The target is a DUF45 domain-containing protein from Sphingobacterium.

Target sequence: MLIKVDEKEYKLLTTEKKEIRIAHHQEETPTVFAHAQHSIDEVAAYIRQFQQDLSIYPQAESMLEFFRIALFGKKYPVKIVRNEEFKPFIKADLVHCSAKANTDIQQEKFAENLRQQLFEQYILQRVGHWEEQLNILTNNITFRVLKASPFKTNCTNRNITFNKQIKDFPLRTIDYFVFSAILPLLNSIHEIELIRQYFPDFEKIINHFNHG

Starting binder sequence: MEEFAKKFKKLFDKYFGGEPKSNEELKELIKEIEDFLEEVDKEPQDDAEVRHLRSKAKLYKKMAKEKIN

Here is the predicted structure of the unmutated complex.
Amino acid sequence: MLIKVDEKEYKLLTTEKKEIRIAHHQEETPTVFAHAQHSIDEVAAYIRQFQQDLSIYPQAESMLEFFRIALFGKKYPVKIVRNEEFKPFIKADLVHCSAKANTDIQQEKFAENLRQQLFEQYILQRVGHWEEQLNILTNNITFRVLKASPFKTNCTNRNITFNKQIKDFPLRTIDYFVFSAILPLLNSIHEIELIRQYFPDFEKIINHFNHG
Amino acid sequence: MEEFAKKFKKLFDKYFGGEPKSNEELKELIKEIEDFLEEVDKEPQDDAEVRHLRSKAKLYKKMAKEKIN
Repeated sequence: MLIKVDEKEYKLLTTEKKEIRIAHHQEETPTVFAHAQHSIDEVAAYIRQFQQDLSIYPQAESMLEFFRIALFGKKYPVKIVRNEEFKPFIKADLVHCSAKANTDIQQEKFAENLRQQLFEQYILQRVGHWEEQLNILTNNITFRVLKASPFKTNCTNRNITFNKQIKDFPLRTIDYFVFSAILPLLNSIHEIELIRQYFPDFEKIINHFNHG
Repeated sequence: MEEFAKKFKKLFDKYFGGEPKSNEELKELIKEIEDFLEEVDKEPQDDAEVRHLRSKAKLYKKMAKEKIN
């Protein structure tokens, strides 16, 4: 059966799995698999979202499986490589990750684990950057849900806890939080000057966080 | 990876937890850090914790060298 959405035709095939997925999207007539429980309108809506994502992220056209995550104030297409093992990473605004052959990428917990891994990688990268830039060492870096703060720094033992909930802020905002978490370890009278040097936009950052 | 984090913490505590170090003690510490770096360099560098520990150890070595003179 053929279904036409916004001037493009798809082969509609029924599947026993309760899913909608697009295959062979690079071919003249791509295939959409859908369980019989889905209406034609539901399938068409799924295809429109796929077409919109291709217009935003043209590199996604080469992907076998299409998936998006919200992270760092953006939406990223995700390239999934089955039956490989590597740490996820972002390159050219595309998330790369691995999954086992039978992993259900449609489950919310897969997306959340991916978001958390990328977030923790970014935090550790920026902690290392600011340690070197400011010539100061941190001790343990941990991640928890915190009620009212993007981070907590213990200056006695040099431990820093970052709030898991900040992963949806833009990268620059998160970087400011990492800088701000490390800055007290210097015990310096020049903290304001350092903030102005590295984050002249900090007032915008603080305003969005406090009232966002 | 937990084993490497423990080894680094022992080295970190030697620098920050004691009396001022003599030049000889700093040279021995630098050698211990270099040995640690050789072990970490064998680990997969696509692991963010590995990269962070490597970065910290390099910085720690630099800080120890600066105190010798």

However plausible they look, all the structures and binding effects here are computed predictions, not measurements.

Q: The first step changes the binder from D to W at position 46, a loop site that only grazes the target's F86 and K87. Should I expect this to leave predicted binding intact, or change it?

A: Change it, for the worse. The variant has no reliable placement on the target, so there are no new contacts to read. A bulky aromatic ring may be a poor substitute for a small acid in a loop beside a target lysine. The starting design remains the parent sequence, the best so far and the base for the next step.

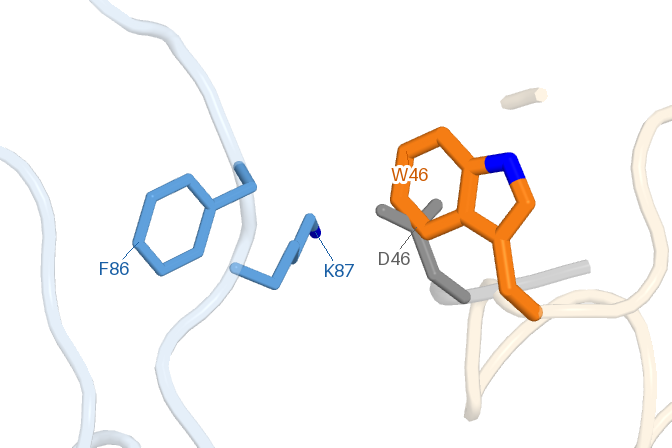
D to W at binder position 46 near target F86 and K87, with the old side chain in gray, the new one in orange and target residues in blue. Each close-up shows one of several predicted models, with close polar atoms joined by dashes; a bond that most other predictions lack is treated as absent in the text.

Q: This step makes three replacements in the binder's third helix: E to I at position 49, H to I at position 52 and L to Y at position 59. E49 brushes target L124, H52 rests on target L124 and V127 while hydrogen bonding to E131, and L59 lies against target E131 and L137. Do they push predicted affinity up or down?

A: Down, by a long way, and no convincing complex emerges. Isoleucine cannot supply histidine's hydrogen bond, which is a plausible cause, though any of the three replacements could contribute. The parent sequence stays.

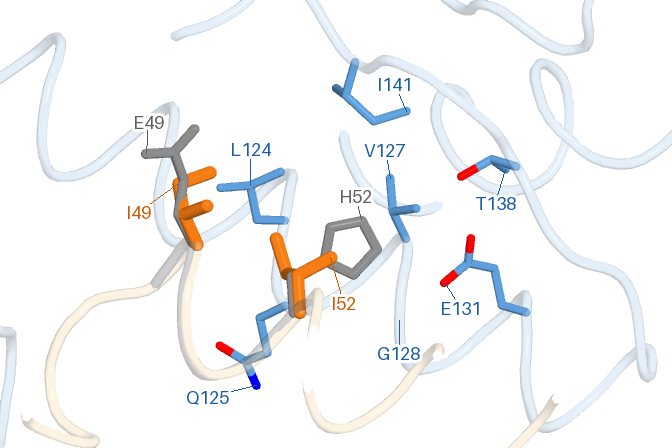
H to I at position 52 and E to I at position 49, overlaid on the parent's pose near target L124, V127 and E131.

Q: Binder A48, in the third helix, sits against Q121 on a target helix. Is A to S at position 48 likely to harm binding?

A: Yes, it is predicted to be very harmful, leaving the binder without a dependable pose. Serine adds only a hydroxyl, but that group is costly to bury without a partner, and serine favors helices less than alanine does. Either effect might explain the loss. A48 is kept.

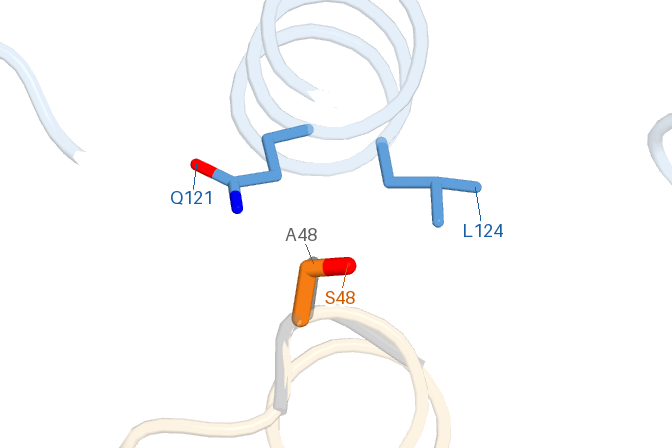
A to S at position 48, overlaid on the parent's pose beside target Q121 and L124.

Q: Next come D to G at position 46, K to R at position 56 and L to R at position 59. The binder's D46 skims target F86 and K87. Its K56 and L59 both lean on target E131 and L137, and K56 also hydrogen bonds to the backbone of target T138 and N139. Is the predicted effect on binding a gain, a loss or neutral?

A: A large loss, with no trustworthy bound structure. Arginine keeps lysine's charge, but its broad, flat tip may not fit the same backbone site. It also puts a charge where leucine met a hydrophobic partner, while glycine may loosen the loop. These effects can't be separated here, and none of the replacements is kept.

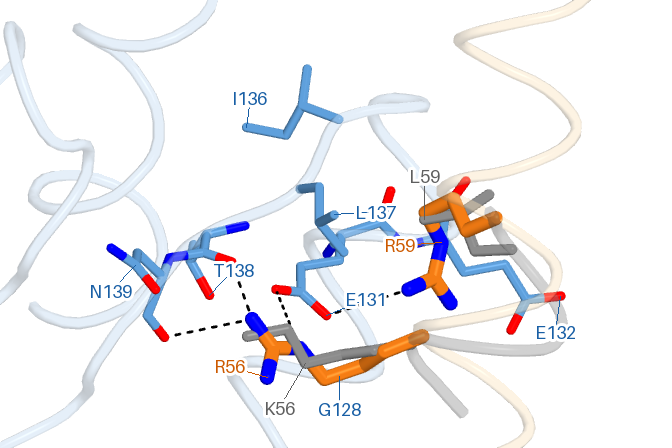
L to R at position 59 and K to R at position 56, with target E131, L137, T138 and N139.

Q: In the binder's first helix, F12 lies against target L137 and R158. Is predicted binding preserved with F to Y at position 12?

A: Preserved and greatly improved. Y12 keeps both partners and adds a hydrogen bond to R158, which sits on a target strand. Binder M63 also gains contact with target N135 and I136. Tyrosine probably suits this spot because its ring still covers the leucine while its hydroxyl gives the arginine a polar partner. This variant becomes the parent sequence.

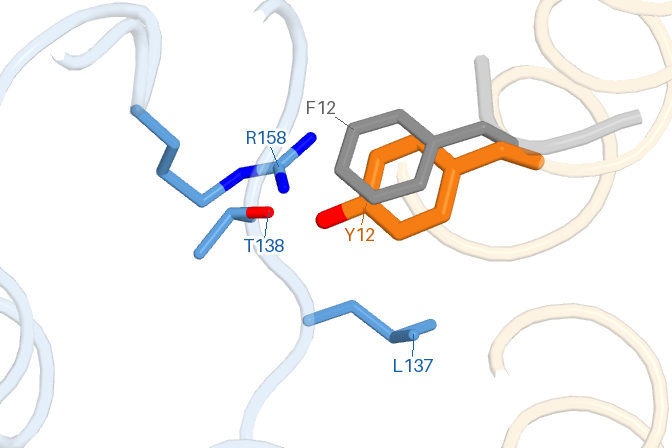
F to Y at position 12, with target L137, T138 and R158.

Q: In the new parent sequence, the loop residue D46 makes only glancing contact with target K87. Should I expect D to G at position 46, on its own, to leave predicted binding intact or change it?

A: Change it, much for the worse. G46 still grazes target K87, but binder D47 loses its salt bridge to that lysine, and binder M63 loses touch with target N135 and I136. A salt bridge appears between binder K56 and target E131. Glycine's flexibility, or the missing negative charge, may shift how the binder sits. D46 stays.

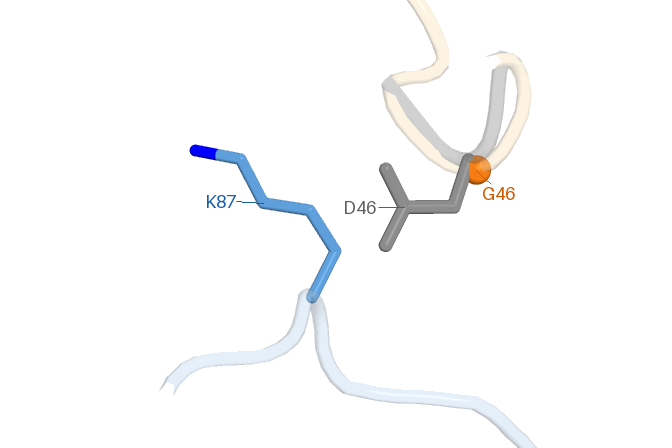
D to G at position 46, beside target K87.

Q: This step combines K to Q at position 9, D to W at position 46 and M to Y at position 63. K9, in the binder's first helix, just reaches target N139, and D46 just reaches target K87. M63, in the third helix, lies along target N135, I136 and L137. Is the combination likely to harm binding?

A: Yes, the predicted harm is severe, and the variant can't be placed with confidence. Tryptophan at position 46 was already unfavorable alone, and a rigid tyrosine may follow the target loop less well than methionine does. The parent sequence is unchanged.

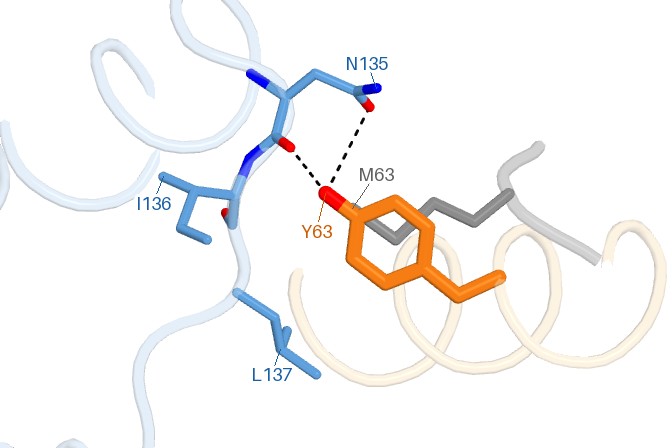
M to Y at position 63, with target N135, I136 and L137.

Q: Now take M to F at position 63 alone, where the methionine contacts the target loop at N135, I136 and L137. Would you label it a gain, a loss or neutral for predicted binding?

A: A large loss, and the bound arrangement becomes uncertain. Both side chains are hydrophobic, so shape is the likelier issue. Methionine is slim and can bend along a surface, whereas an aromatic ring needs room in a fixed plane. That reading also fits the tyrosine variant. M63 is retained.

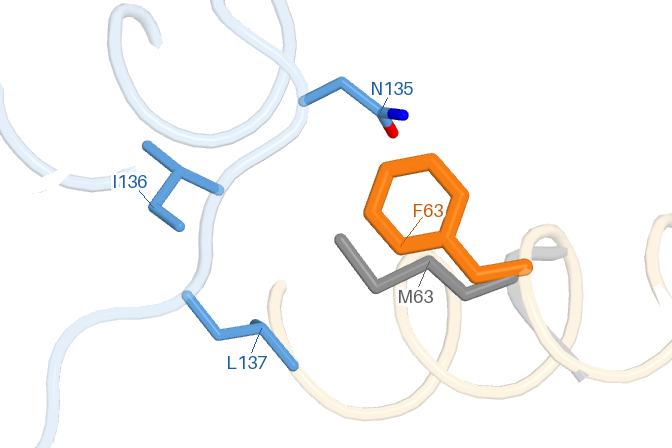
M to F at position 63, overlaid on the parent's pose by target N135, I136 and L137.

Q: Binder H52 sits on the target helix at L124 and V127 and hydrogen bonds to its E131. Is predicted binding preserved with H to T at position 52?

A: No, it's sharply reduced, and no reliable complex is found. Threonine can form hydrogen bonds, but it is probably too short to reach the glutamate while covering the hydrophobic patch. Like the isoleucine tried earlier, it also branches near the backbone and lacks a flat ring. H52 stays.

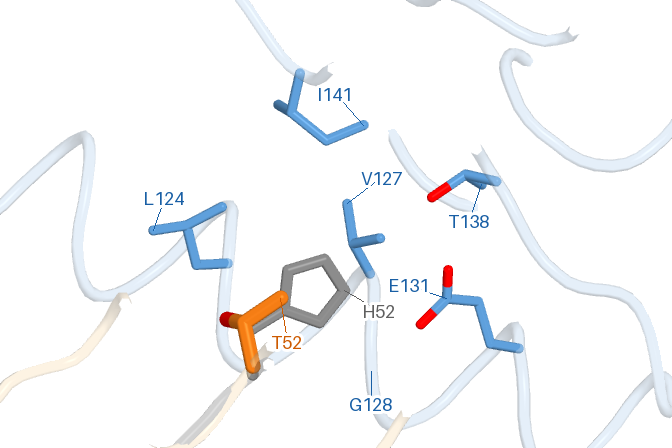
H to T at position 52, overlaid on the parent's pose near target L124, V127 and E131.

Q: F4, in the binder's first helix, has no lasting contact with the target. I'd welcome your opinion: does F to L at position 4 push predicted affinity up or down?

A: Up. L4 makes no consistent target contact either, so the contacts don't explain the gain. The smaller side chain might let the binder's own helices settle differently, but that is a guess. L4 joins Y12 in the parent sequence.

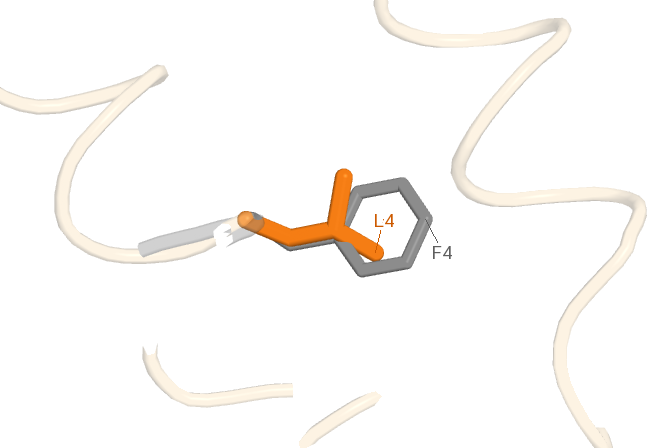
F to L at position 4, with no target residue close enough to be drawn.

Q: Binder F36, in the second helix, also lacks a regular partner on the target. Should I expect F to L at position 36 to leave predicted binding intact, or change it?

A: Leave it about intact. L36 doesn't engage the target. Elsewhere, binder A48 picks up target L124, while the salt bridge from binder D47 to target K87 disappears. These shifts may cancel or simply matter little. With no clear advantage to the change, the parent sequence keeps F36.

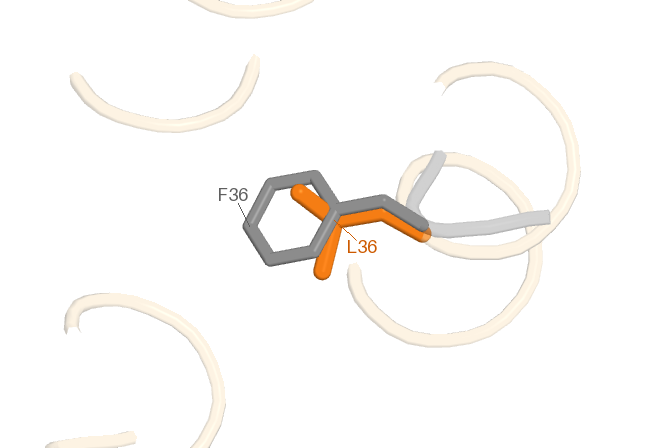
F to L at position 36, with no target residue near enough to show.

Q: Back in the third helix, this step makes E to K at position 49, L to F at position 59 and Y to W at position 60. E49 lightly touches target L124, L59 meets target E131, E132 and L137, and Y60 rests on that same L137. Does predicted affinity go up or down?

A: Down steeply, with no credible pose to inspect. Enlarging two neighboring side chains may crowd target L137, and the charge reversal at position 49 could add a cost of its own. All three replacements are dropped.

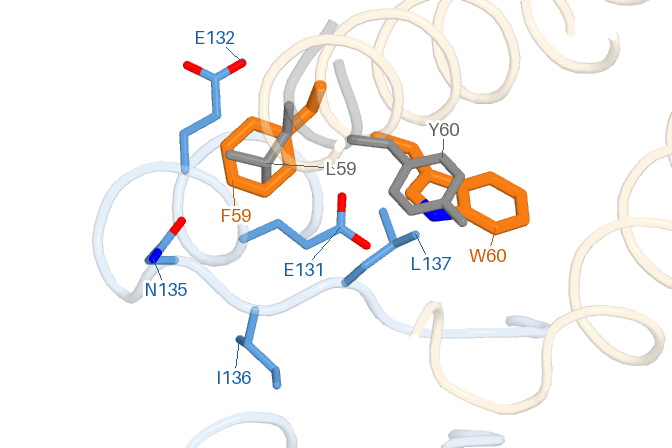
L to F at position 59 and Y to W at position 60, with target E131, E132 and L137.

Q: Consider Y to R at position 12, E to F at position 49 and L to V at position 59. In the parent sequence, Y12 lies against target L137 and R158, E49 brushes target L124, and L59 contacts target E131, E132 and L137. Is this set likely to be harmful to binding?

A: Yes, it is predicted to be highly damaging, and the binder's placement becomes unreliable. An arginine at position 12 would face the target's positively charged R158, and valine may fall short of the surface leucine reaches. No single replacement can be blamed, and the parent sequence stands.

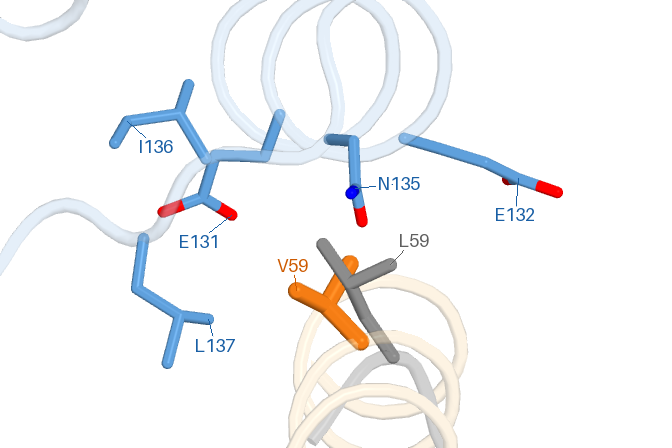
L to V at position 59, with target E131, E132 and L137.

Q: This step makes K to E at position 9, E to Q at position 49 and, also in the third helix, E to Q at position 66. The old side chains only graze target N139, L124 and N135, respectively. Is it a gain, a loss or neutral for predicted binding?

A: A gain. Binder E9 settles against target N139 and forms a salt bridge with target R158. Binder Q49 now rests on target L124, while Q66 still only skims target N135. In the binder's loop, D46 makes fuller contact with target K87 as D47 loses its salt bridge to it.

Swapping a positive charge for a negative one near an arginine is an appealing explanation, and neutral glutamine may sit more comfortably than glutamate beside a leucine. Since none was tested alone, the credit belongs to the set. All three enter the parent sequence.

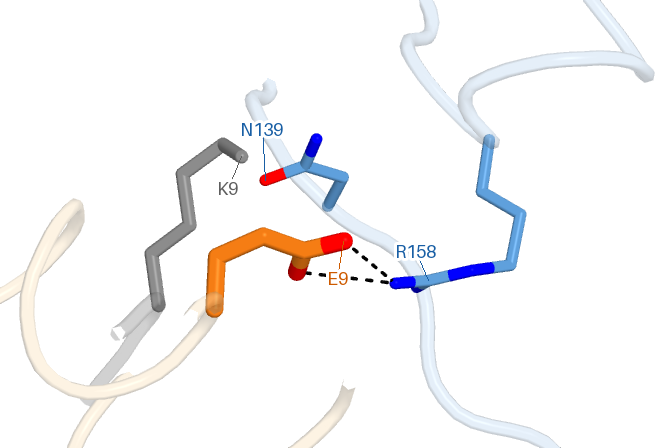
K to E at position 9, with target N139 and R158.

Q: Binder K56 stretches across target E131 and L137 to hydrogen bond with the backbone of target T138 and N139. Is predicted binding preserved with K to H at position 56?

A: No, it's greatly reduced, with no well-defined complex. Histidine is shorter and mostly uncharged, so it probably can't reproduce the backbone bonds made by lysine's long, flexible arm. The earlier arginine variant is consistent with a specific need for lysine, though it carried other replacements too. K56 stays.

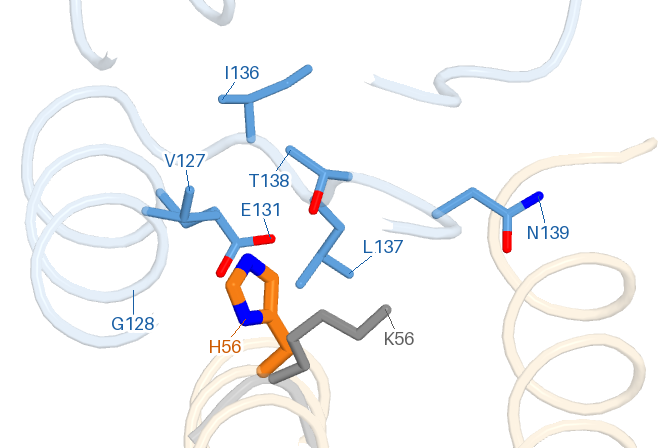
K to H at position 56, overlaid on the parent's pose near target E131, L137, T138 and N139.

The best design in the series carries F to L at position 4, K to E at position 9, F to Y at position 12, and E to Q at positions 49 and 66. Its predicted binding ranks far above that of the starting design, and its interface is modelled with confidence.

Final binder sequence: MEELAKKFEKLYDKYFGGEPKSNEELKELIKEIEDFLEEVDKEPQDDAQVRHLRSKAKLYKKMAKQKIN

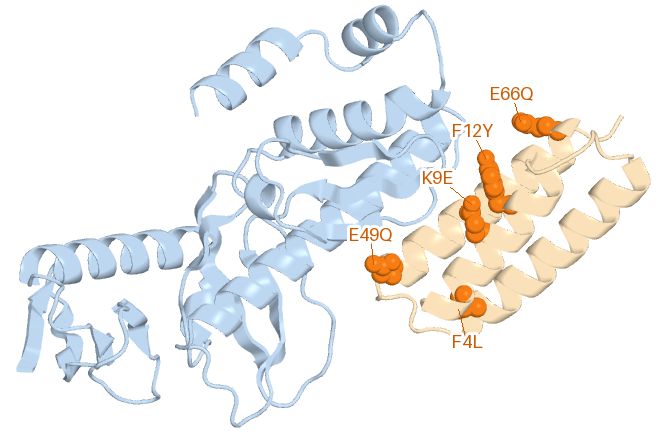
The whole final complex, with the target in pale blue, the binder in pale orange and the side chains that differ from the start as orange spheres.

For this target, the predictions favor a binder that surrounds the target's loop residue L137 with hydrophobic surface. F8 and Y12 supply it from the binder's first helix, and L59, Y60, M63 and the stem of K56 from the third. Fit appears to matter more than bulk: flexible methionine does far better than phenylalanine at position 63. Every variant that altered L59 or Y60 also fared badly, though always with other replacements alongside.

Around that patch, the predictions favor polar groups with the reach to meet specific partners. These are tyrosine at binder position 12 for target R158, histidine at 52 for target E131, and lysine at 56 for the backbone of target T138 and N139. Glutamate at 9 and glutamine at 49 and 66 are favored as a group. Small, nonpolar alanine suits position 48 against target Q121, aspartate suits position 46 near target K87, and leucine helps at position 4 for reasons the contacts don't reveal.

The predictions argue against glycine or tryptophan at binder position 46, serine at 48, side chains that branch near the backbone at 52, histidine at 56 and aromatic rings at 63. More tentatively, they also discourage extra bulk around target L137 and a positive charge facing target R158.